Designing a minibinder for a Marinimicrobia deaminase

The target is a deaminase from a Marinimicrobia bacterium.

Target sequence: MTEKRNRVSWSEYFMNIAREVATRSTCDRKSVGAVIVRGKTILSTGYNGSIKGVEHCDDVGHEMENDHCVRTIHAEANAIVQAAKHGIRIEESEIYVTASPCYNCFKMIANSGINKIYFGEFYRDENVIELAKLLDIGLTDLSK

Starting binder sequence: SREEARRRAFERYARMTAEQMLEVVAEVEARPPSEETALYDDVLAELIGARAAGRYPPGFRIQ

Co-folded model of the target and the binder:
């Protein structure tokens, strides 16, 4: 006889899924996962990693420029492009990403009609915060 | 011009696989910002987002 059980919130649920997606990352410097959701339905996922056809960063070492691995594909971009490839419309959806998006990924998110961003860790590009306010895109730090 | 940049980007985008698009995005992230590429890079991000939203960009036509 179970009266109640502890159920995670929907935002924690989808962020936990994004963290599991991140475990497939092929970049050893930072594992990032992204999940695009409308309502309670997952529309697309993506993780960061090496460019297809090139050895993983772990196998050949990192090509470093300004302390970044320059041969990675961002998780957010991967998720958005996969949705576009499969004809899955992501307008008026939410994205859960384990690290806050960079400016370039933020542009794709905004242009796709995603109107809420949840992130689990702030990671660079503080100017994205101001841009989200300007564009009326929700930006929520789930680490707090 | 911006309209010409959009037209060129759309023609390239229409021929790209998802993997090719991701490679282009990764290259944009990897290189230093440049005035020569800034407009094209912005337009590519616009077109990829619009495709995922199920929209064609305003004013776009295939030549």
């Amino acid at each position: 006889m179970t009266e109640k059980r502890n159920r995670v919130s929907w935002s924690e649920y989808f962020m936990n899924i994004a963290r599991e997606v991140a475990t497939r990352s092929t970049c050893d410097r930072k594992s990032v996962g992204a999940v695009i959701v409308r309502g309670k339905t997952i529309l697309s996922t993506g993780y960061n990693g090496s460019i297809k056809g090139v050895e993983h960063c772990d196998d050949v070492g990192h090509e470093m420029e300004n302390d970044h691995c320059v041969r990675t594909i961002h998780a957010e971009a991967n998720a958005i492009v996969q949705a576009a490839k499969h004809g899955i419309r992501i307008e008026e959806s939410e994205i859960y990403v384990t690290a806050s998006p960079c400016y370039n990924c933020f542009k794709m998110i905004a242009n796709s009609g995603i109107n809420k961003i949840y992130f689990g860790e702030f990671y660079r590009d503080e100017n994205v915060i101001e841009l989200a306010k300007l564009l009326d895109i929700g930006l929520t730090d789930l680490s707090k | 011009s911006r309209e010409e940049a959009r037209r060129r980007a759309f023609e390239r985008y229409a021929r790209m696989t998802a993997e090719q698009m991701l490679e282009v995005v990764a290259e944009v992230e990897a290189r230093p910002p440049s005035e020569e590429t800034a407009l094209y890079d912005d337009v590519l991000a616009e077109l990829i987002g619009a495709r995922a939203a199920g929209r064609y960009p305003p004013g776009f036509r295939i030549q």

All structures and outcomes described here are predicted by computation, and none has been measured.

1. The first mutant changes the binder's E to W at position 19, in helix 2, and D to Y at position 42, in helix 3. The parent, meaning the best design so far, is the starting sequence, which has no reliable placement on the target. Is the mutant predicted to be less sticky? Yes, less sticky. It trades acids for bulky aromatics, but it too lacks a dependable placement, so contacts cannot explain the result. The parent stays.

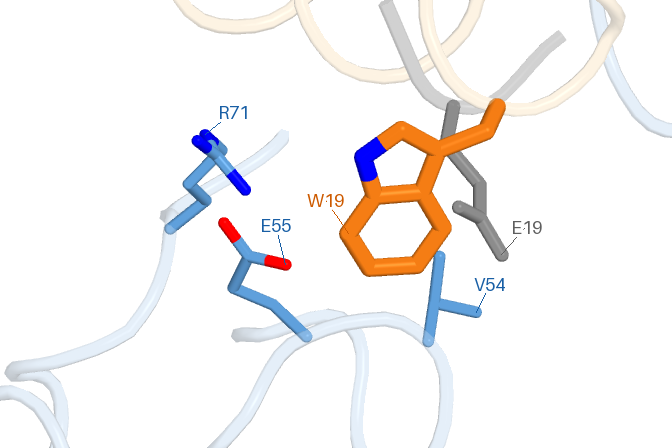
E to W at position 19 near target V54, E55 and R71, with the old binder laid onto the new pose, the old side chain gray, the new one orange and target residues blue. Only one of the repeated predictions is pictured each time, with dashes for its possible hydrogen bonds; the text follows the consensus of the predictions, so the two can differ.

2. This mutant changes A to N at position 18, in helix 2, where the parent's contacts are unknown. True or false: the substitution is predicted to favor binding. False; it is predicted to disfavor binding. Asparagine suits a helix less well than alanine, which may matter, but neither design docks convincingly. The parent stays.

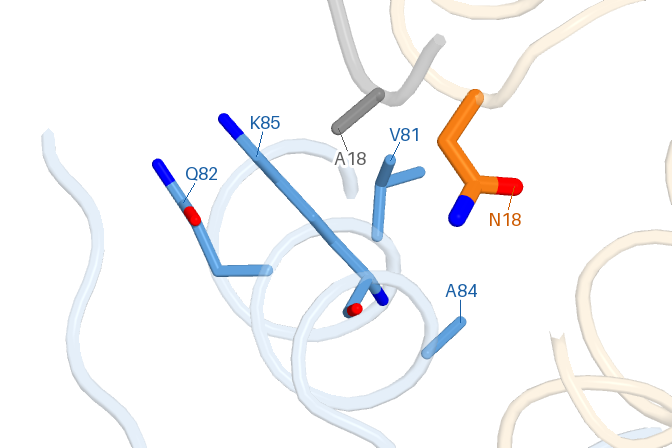
A to N at position 18, with target V81, Q82, A84 and K85.

3. This mutant changes L to M at position 22 and E to K at position 29, both in helix 2 and without established contacts. Would it be expected to lose grip on the target? Yes, its predicted grip loosens. Its placement remains uncertain, and the more flexible side chain cannot be judged apart from the charge reversal. Neither is kept.

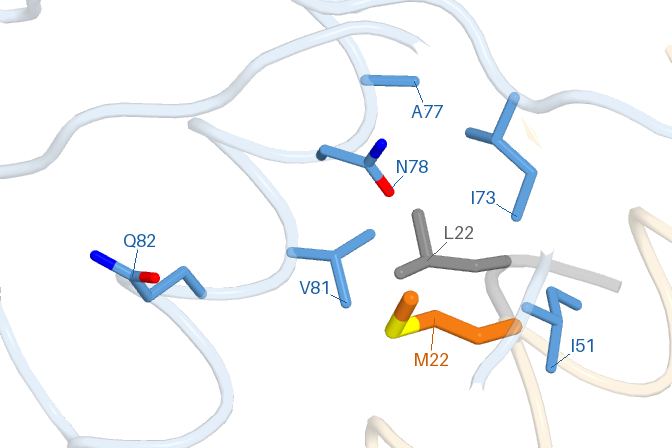
L to M at position 22, with target I73, A77, N78 and V81 among the residues drawn.

4. This mutant pairs E to K at position 29 with R to F at position 51, in helix 3. Neither original residue has a known partner. Is it predicted to bind more tightly than the parent? No, less tightly. Both mutants carrying K29 fare worse, but each has a second substitution and no trustworthy pose, so lysine cannot be singled out. The parent stays.

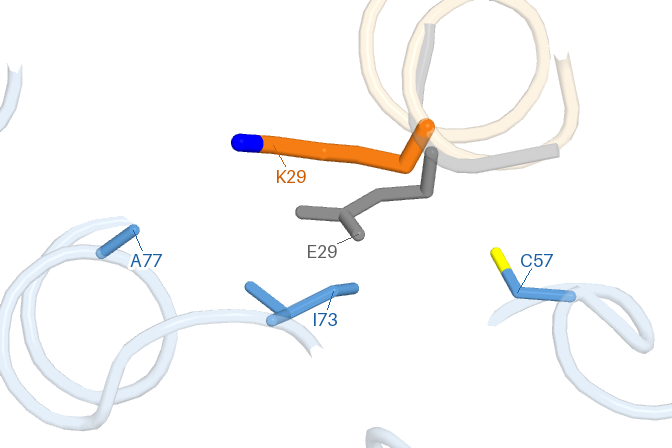
E to K at position 29 near target C57, I73 and A77, with the old binder laid onto the new pose.

5. This mutant changes V to S at position 28, in helix 2, and A to W at position 52, in helix 3, again without known contacts. Does predicted binding survive intact? No, it weakens. One site becomes polar and the other much bulkier, but the docking is too uncertain to show which matters. Both are dropped.

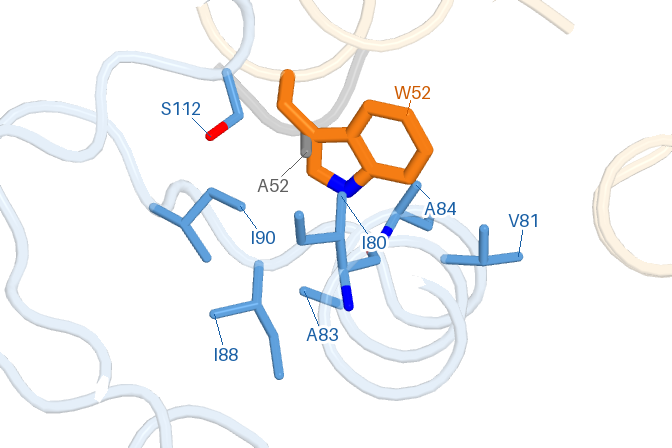
A to W at position 52, with target I80, A84, I88 and I90 among the residues drawn.

6. This mutant changes A to E at position 38, in helix 3, and Q to N at position 63, the binder's last residue. Neither has established contacts. Is the binder predicted to become less sticky? No, it becomes stickier in the model and now takes a definite position on the target. Neither new residue touches the target consistently, so the benefit may be indirect, and it cannot be assigned to either one. This mutant becomes the parent.

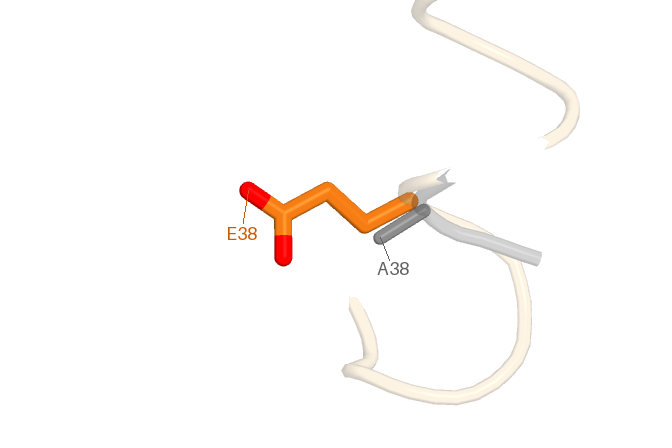
A to E at position 38, with no target residue close enough to draw.

7. This mutant changes Y to P at position 56, a loop residue with no lasting target contact. True or false: the substitution is predicted to favor binding. False; it is predicted to disfavor it, and the placement becomes uncertain again. Proline removes an aromatic ring and restricts the backbone, which may disturb the loop or its packing against the binder. Y56 stays.

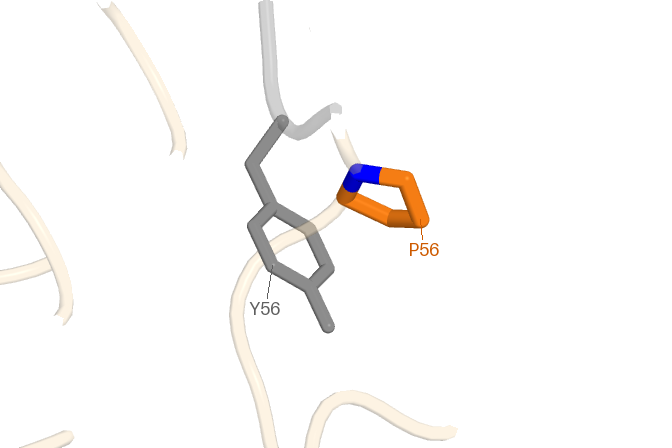
Y to P at position 56, with no target residue close enough to draw.

8. This mutant changes A to M at position 50, in helix 3, where alanine grazes target N111. Would it be expected to lose grip? Yes, its predicted grip loosens greatly, and it no longer docks reliably. There may be too little room for a long side chain here, either against the target or within the binder. A50 stays.

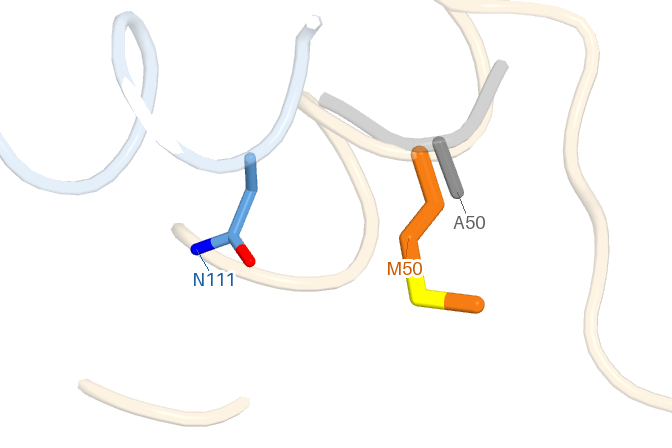
A to M at position 50, with target N111.

9. This mutant changes Q to E at position 20 and V to A at position 24, both in helix 2 and neither in regular contact with the target. Is it predicted to bind more tightly than the parent? Yes, more tightly. The new residues also stay clear of the target. Alanine favors helices more than valine, and glutamate can do well near a helix's start, so the pair may steady helix 2. Both carry forward, their separate effects unknown.

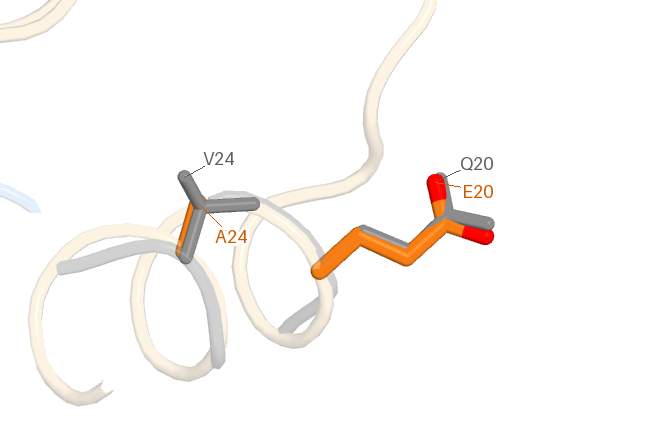
Q to E at position 20 and V to A at position 24, with no target residue close enough to draw.

10. This mutant changes R to I at position 51, in helix 3, where arginine brushes target A84. Does predicted binding survive intact? No, it weakens. The binder's I51 packs against target A84, and its I62 gains contact with target K85, so the added packing does not explain the outcome. Arginine's length or charge may contribute something that isoleucine lacks. R51 stays.

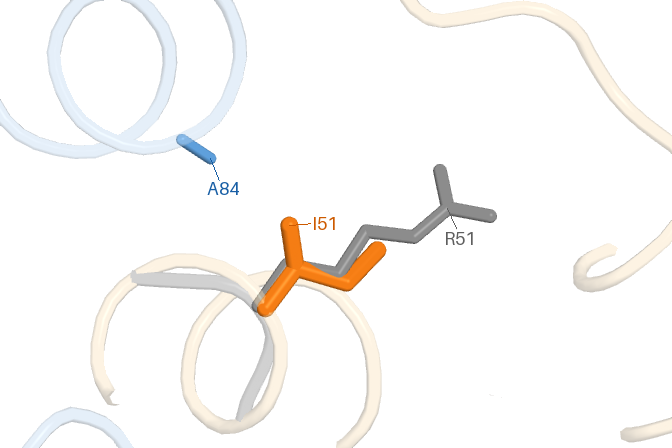
R to I at position 51, with target A84.

11. This mutant changes R to E at position 51, the same light contact with target A84. Is the binder predicted to become less sticky? Yes, far less sticky, and its placement is no longer dependable. Removing the positive charge hurts and reversing it hurts more, which suggests that charge matters here, although no acidic target partner is seen. R51 stays.

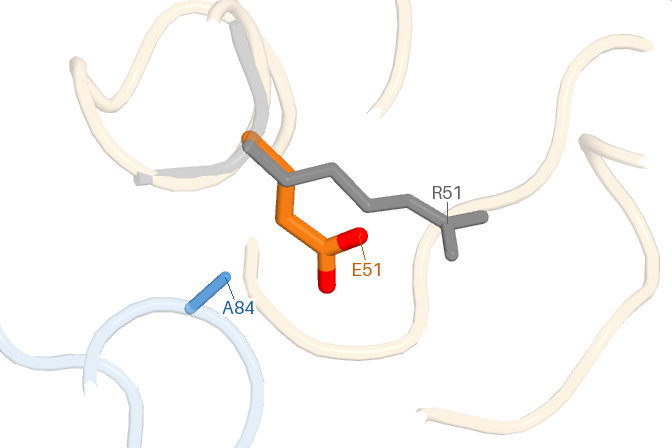
R to E at position 51, with target A84.

12. This mutant changes D to M at position 41, in helix 3, where aspartate just reaches target N104. True or false: the substitution is predicted to favor binding. True. M41 packs against N104, probably because a longer, uncharged side chain covers this surface without the cost of burying an acid. Helix 2 also adjusts: binder E19 replaces A18 in packing against target K85, and binder L22 gains target A77. Binder E29 trades its packing on target H74 and N104 for a hydrogen bond to H74. This mutant becomes the parent.

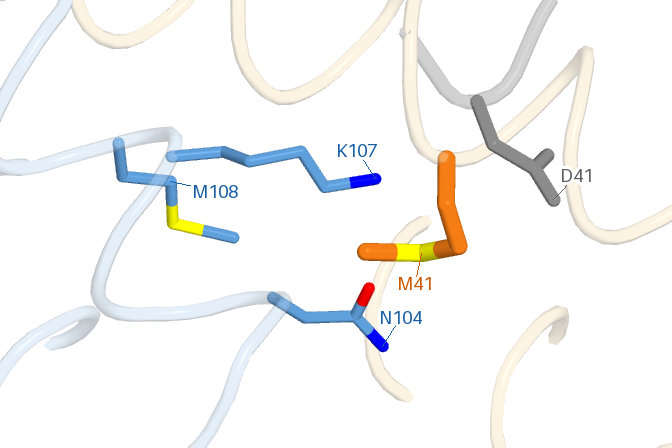
D to M at position 41, with target N104, K107 and M108.

13. This mutant changes L to M at position 22, this time alone. The leucine, in helix 2, rests against target I73, A77, N78 and V81. Would the binder be expected to lose grip? Yes, its predicted grip loosens sharply. Methionine keeps I73 and V81 but loses A77 and N78. Binder E29 loses its hydrogen bonds to target H74 and N104, while binder A26 picks up target I51. Branched leucine seems to fill this mostly nonpolar patch better than flexible methionine. L22 stays.

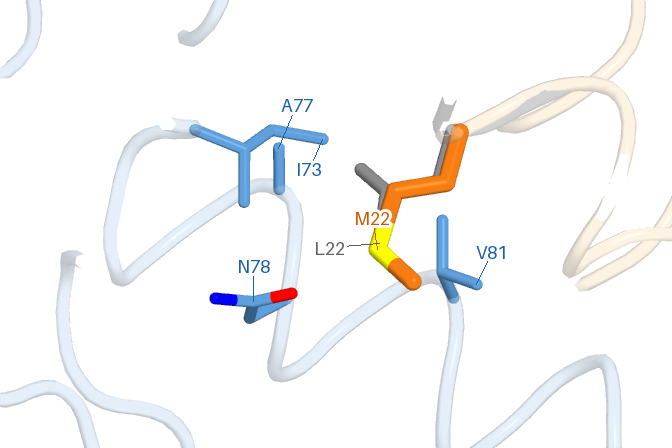
L to M at position 22, with target I73, A77, N78 and V81.

14. This mutant changes V to A at position 25, in helix 2, where valine packs against target M108. Is it predicted to bind more tightly than the parent? Yes, more tightly. Alanine only skims M108, while binder E29 regains packing on target H74 and gives up its hydrogen bond to target N104. The smaller residue may let the helix settle better, or simply stabilize it. This mutant becomes the parent.

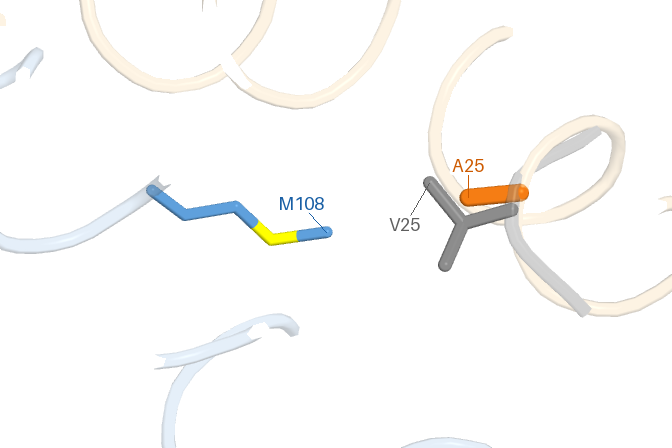
V to A at position 25, with target M108.

15. This mutant changes A to N at position 18, now in a parent where that alanine lightly touches target V81, A84 and K85. Does predicted binding survive intact? No, it weakens greatly. Asparagine presses against V81 and loses the other light contacts. A polar amide probably suits this nonpolar neighbor poorly, and its weak helix preference would also fit the result in mutant 2. A18 stays.

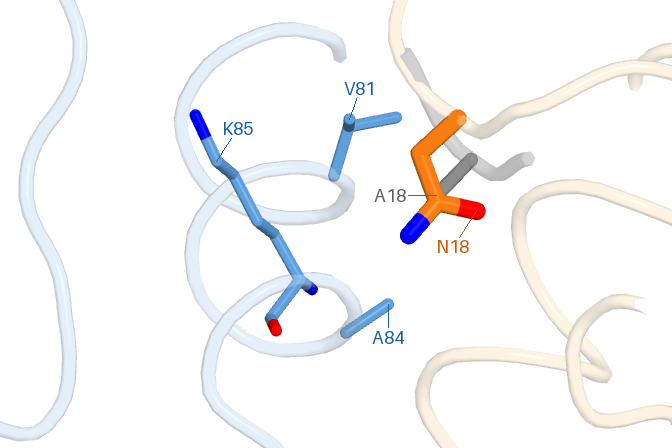
A to N at position 18, with target V81, A84 and K85.

16. This mutant changes M to R at position 21, a helix 2 residue with no persistent target contact. Is the binder predicted to become less sticky? Yes, less sticky. R21 does not engage the target either, and binder R51 even gains a hydrogen bond to the backbone of target A84. Contacts leave the loss unexplained, though methionine may support the binder's own packing. M21 stays.

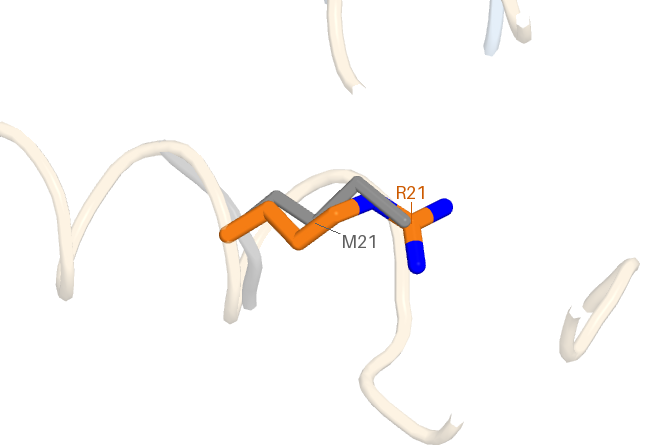
M to R at position 21, with no target residue close enough to draw.

17. This mutant changes R to K at position 31, a loop site that stays off the target, and A to G at position 45, where helix 3 packs against target K107 and M108. True or false: the pair is predicted to favor binding. False; it is predicted to disfavor binding strongly. K31 makes no lasting contact, and G45 only grazes target K107, M108 and N111. Glycine removes a packing methyl group and loosens helices, making it the likelier cause, though it is not tested alone. Neither is kept.

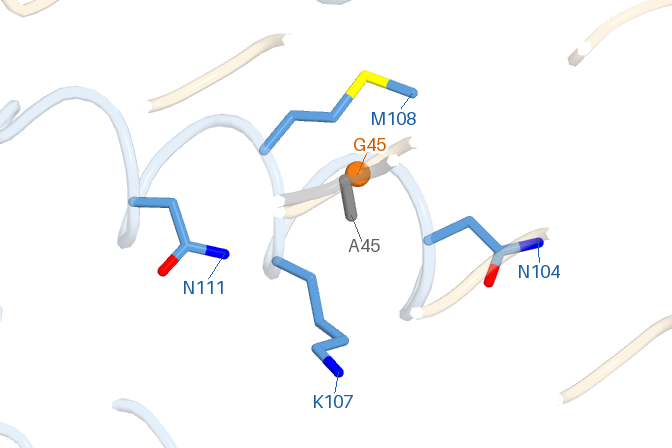
A to G at position 45, with target N104, K107, M108 and N111.

18. This mutant changes D to G at position 42, in helix 3, where aspartate forms a salt bridge with target K107. Would it be expected to lose grip? Yes, its predicted grip loosens greatly. Glycine hardly reaches K107, binder E29 stops packing on target H74, and binder A52 loses its backbone hydrogen bond with target I90. The lost charge pair and a more flexible helix probably both contribute. D42 stays.

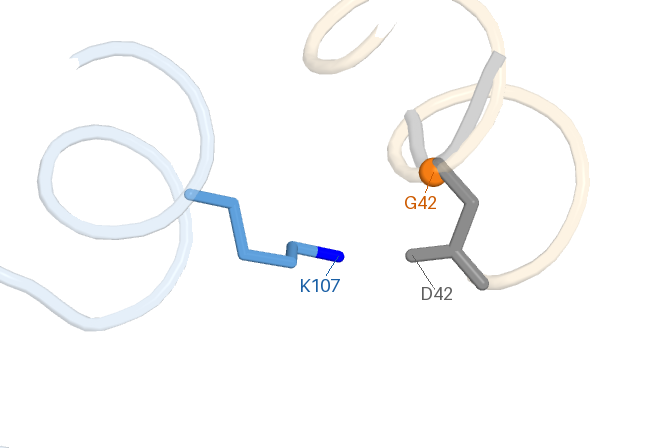
D to G at position 42, with target K107.

The best design overall is mutant 14, with a confidently modelled interface and far better predicted binding than the start. It carries Q to E at position 20, V to A at positions 24 and 25, A to E at position 38, D to M at position 41 and Q to N at position 63.

Final binder sequence: SREEARRRAFERYARMTAEEMLEAAAEVEARPPSEETELYMDVLAELIGARAAGRYPPGFRIN

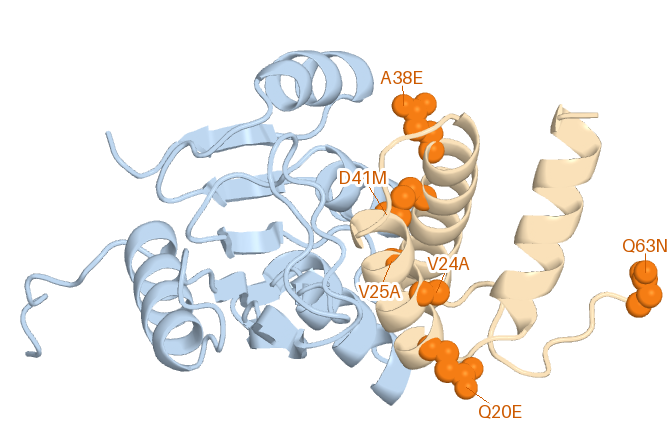
The whole final complex, with the target pale blue, the binder pale orange and the side chains that differ from the start as orange spheres.

On binder helix 2, the predictions favor leucine at position 22, against target I73, A77 and V81, and small alanines at positions 18 and 25. Glutamates flank this patch: binder E19 forms a salt bridge with target K85, E27 packs on target R71, and E29 hydrogen bonds to target H74. None of these glutamates is tested alone.

On helix 3, they favor methionine at position 41 against target N104, aspartate at 42 paired with target K107, and probably alanine at 45 against target K107 and M108. Binder I48 also packs on target M108. Farther along, binder A52 and A53 use their backbones to hydrogen bond with target I90 and R89, respectively, and binder R55 bonds to the backbone of target N111.

The predictions argue against asparagine at binder position 18, methionine at 22 or 50, glycine at the helix 3 contacts, and replacing R51 with isoleucine or glutamate. They also favor keeping binder M21 and Y56, although neither holds the target directly. For this target, they reward a close fit of small and nonpolar side chains bordered by acids, and extra packing alone does not ensure better predicted binding.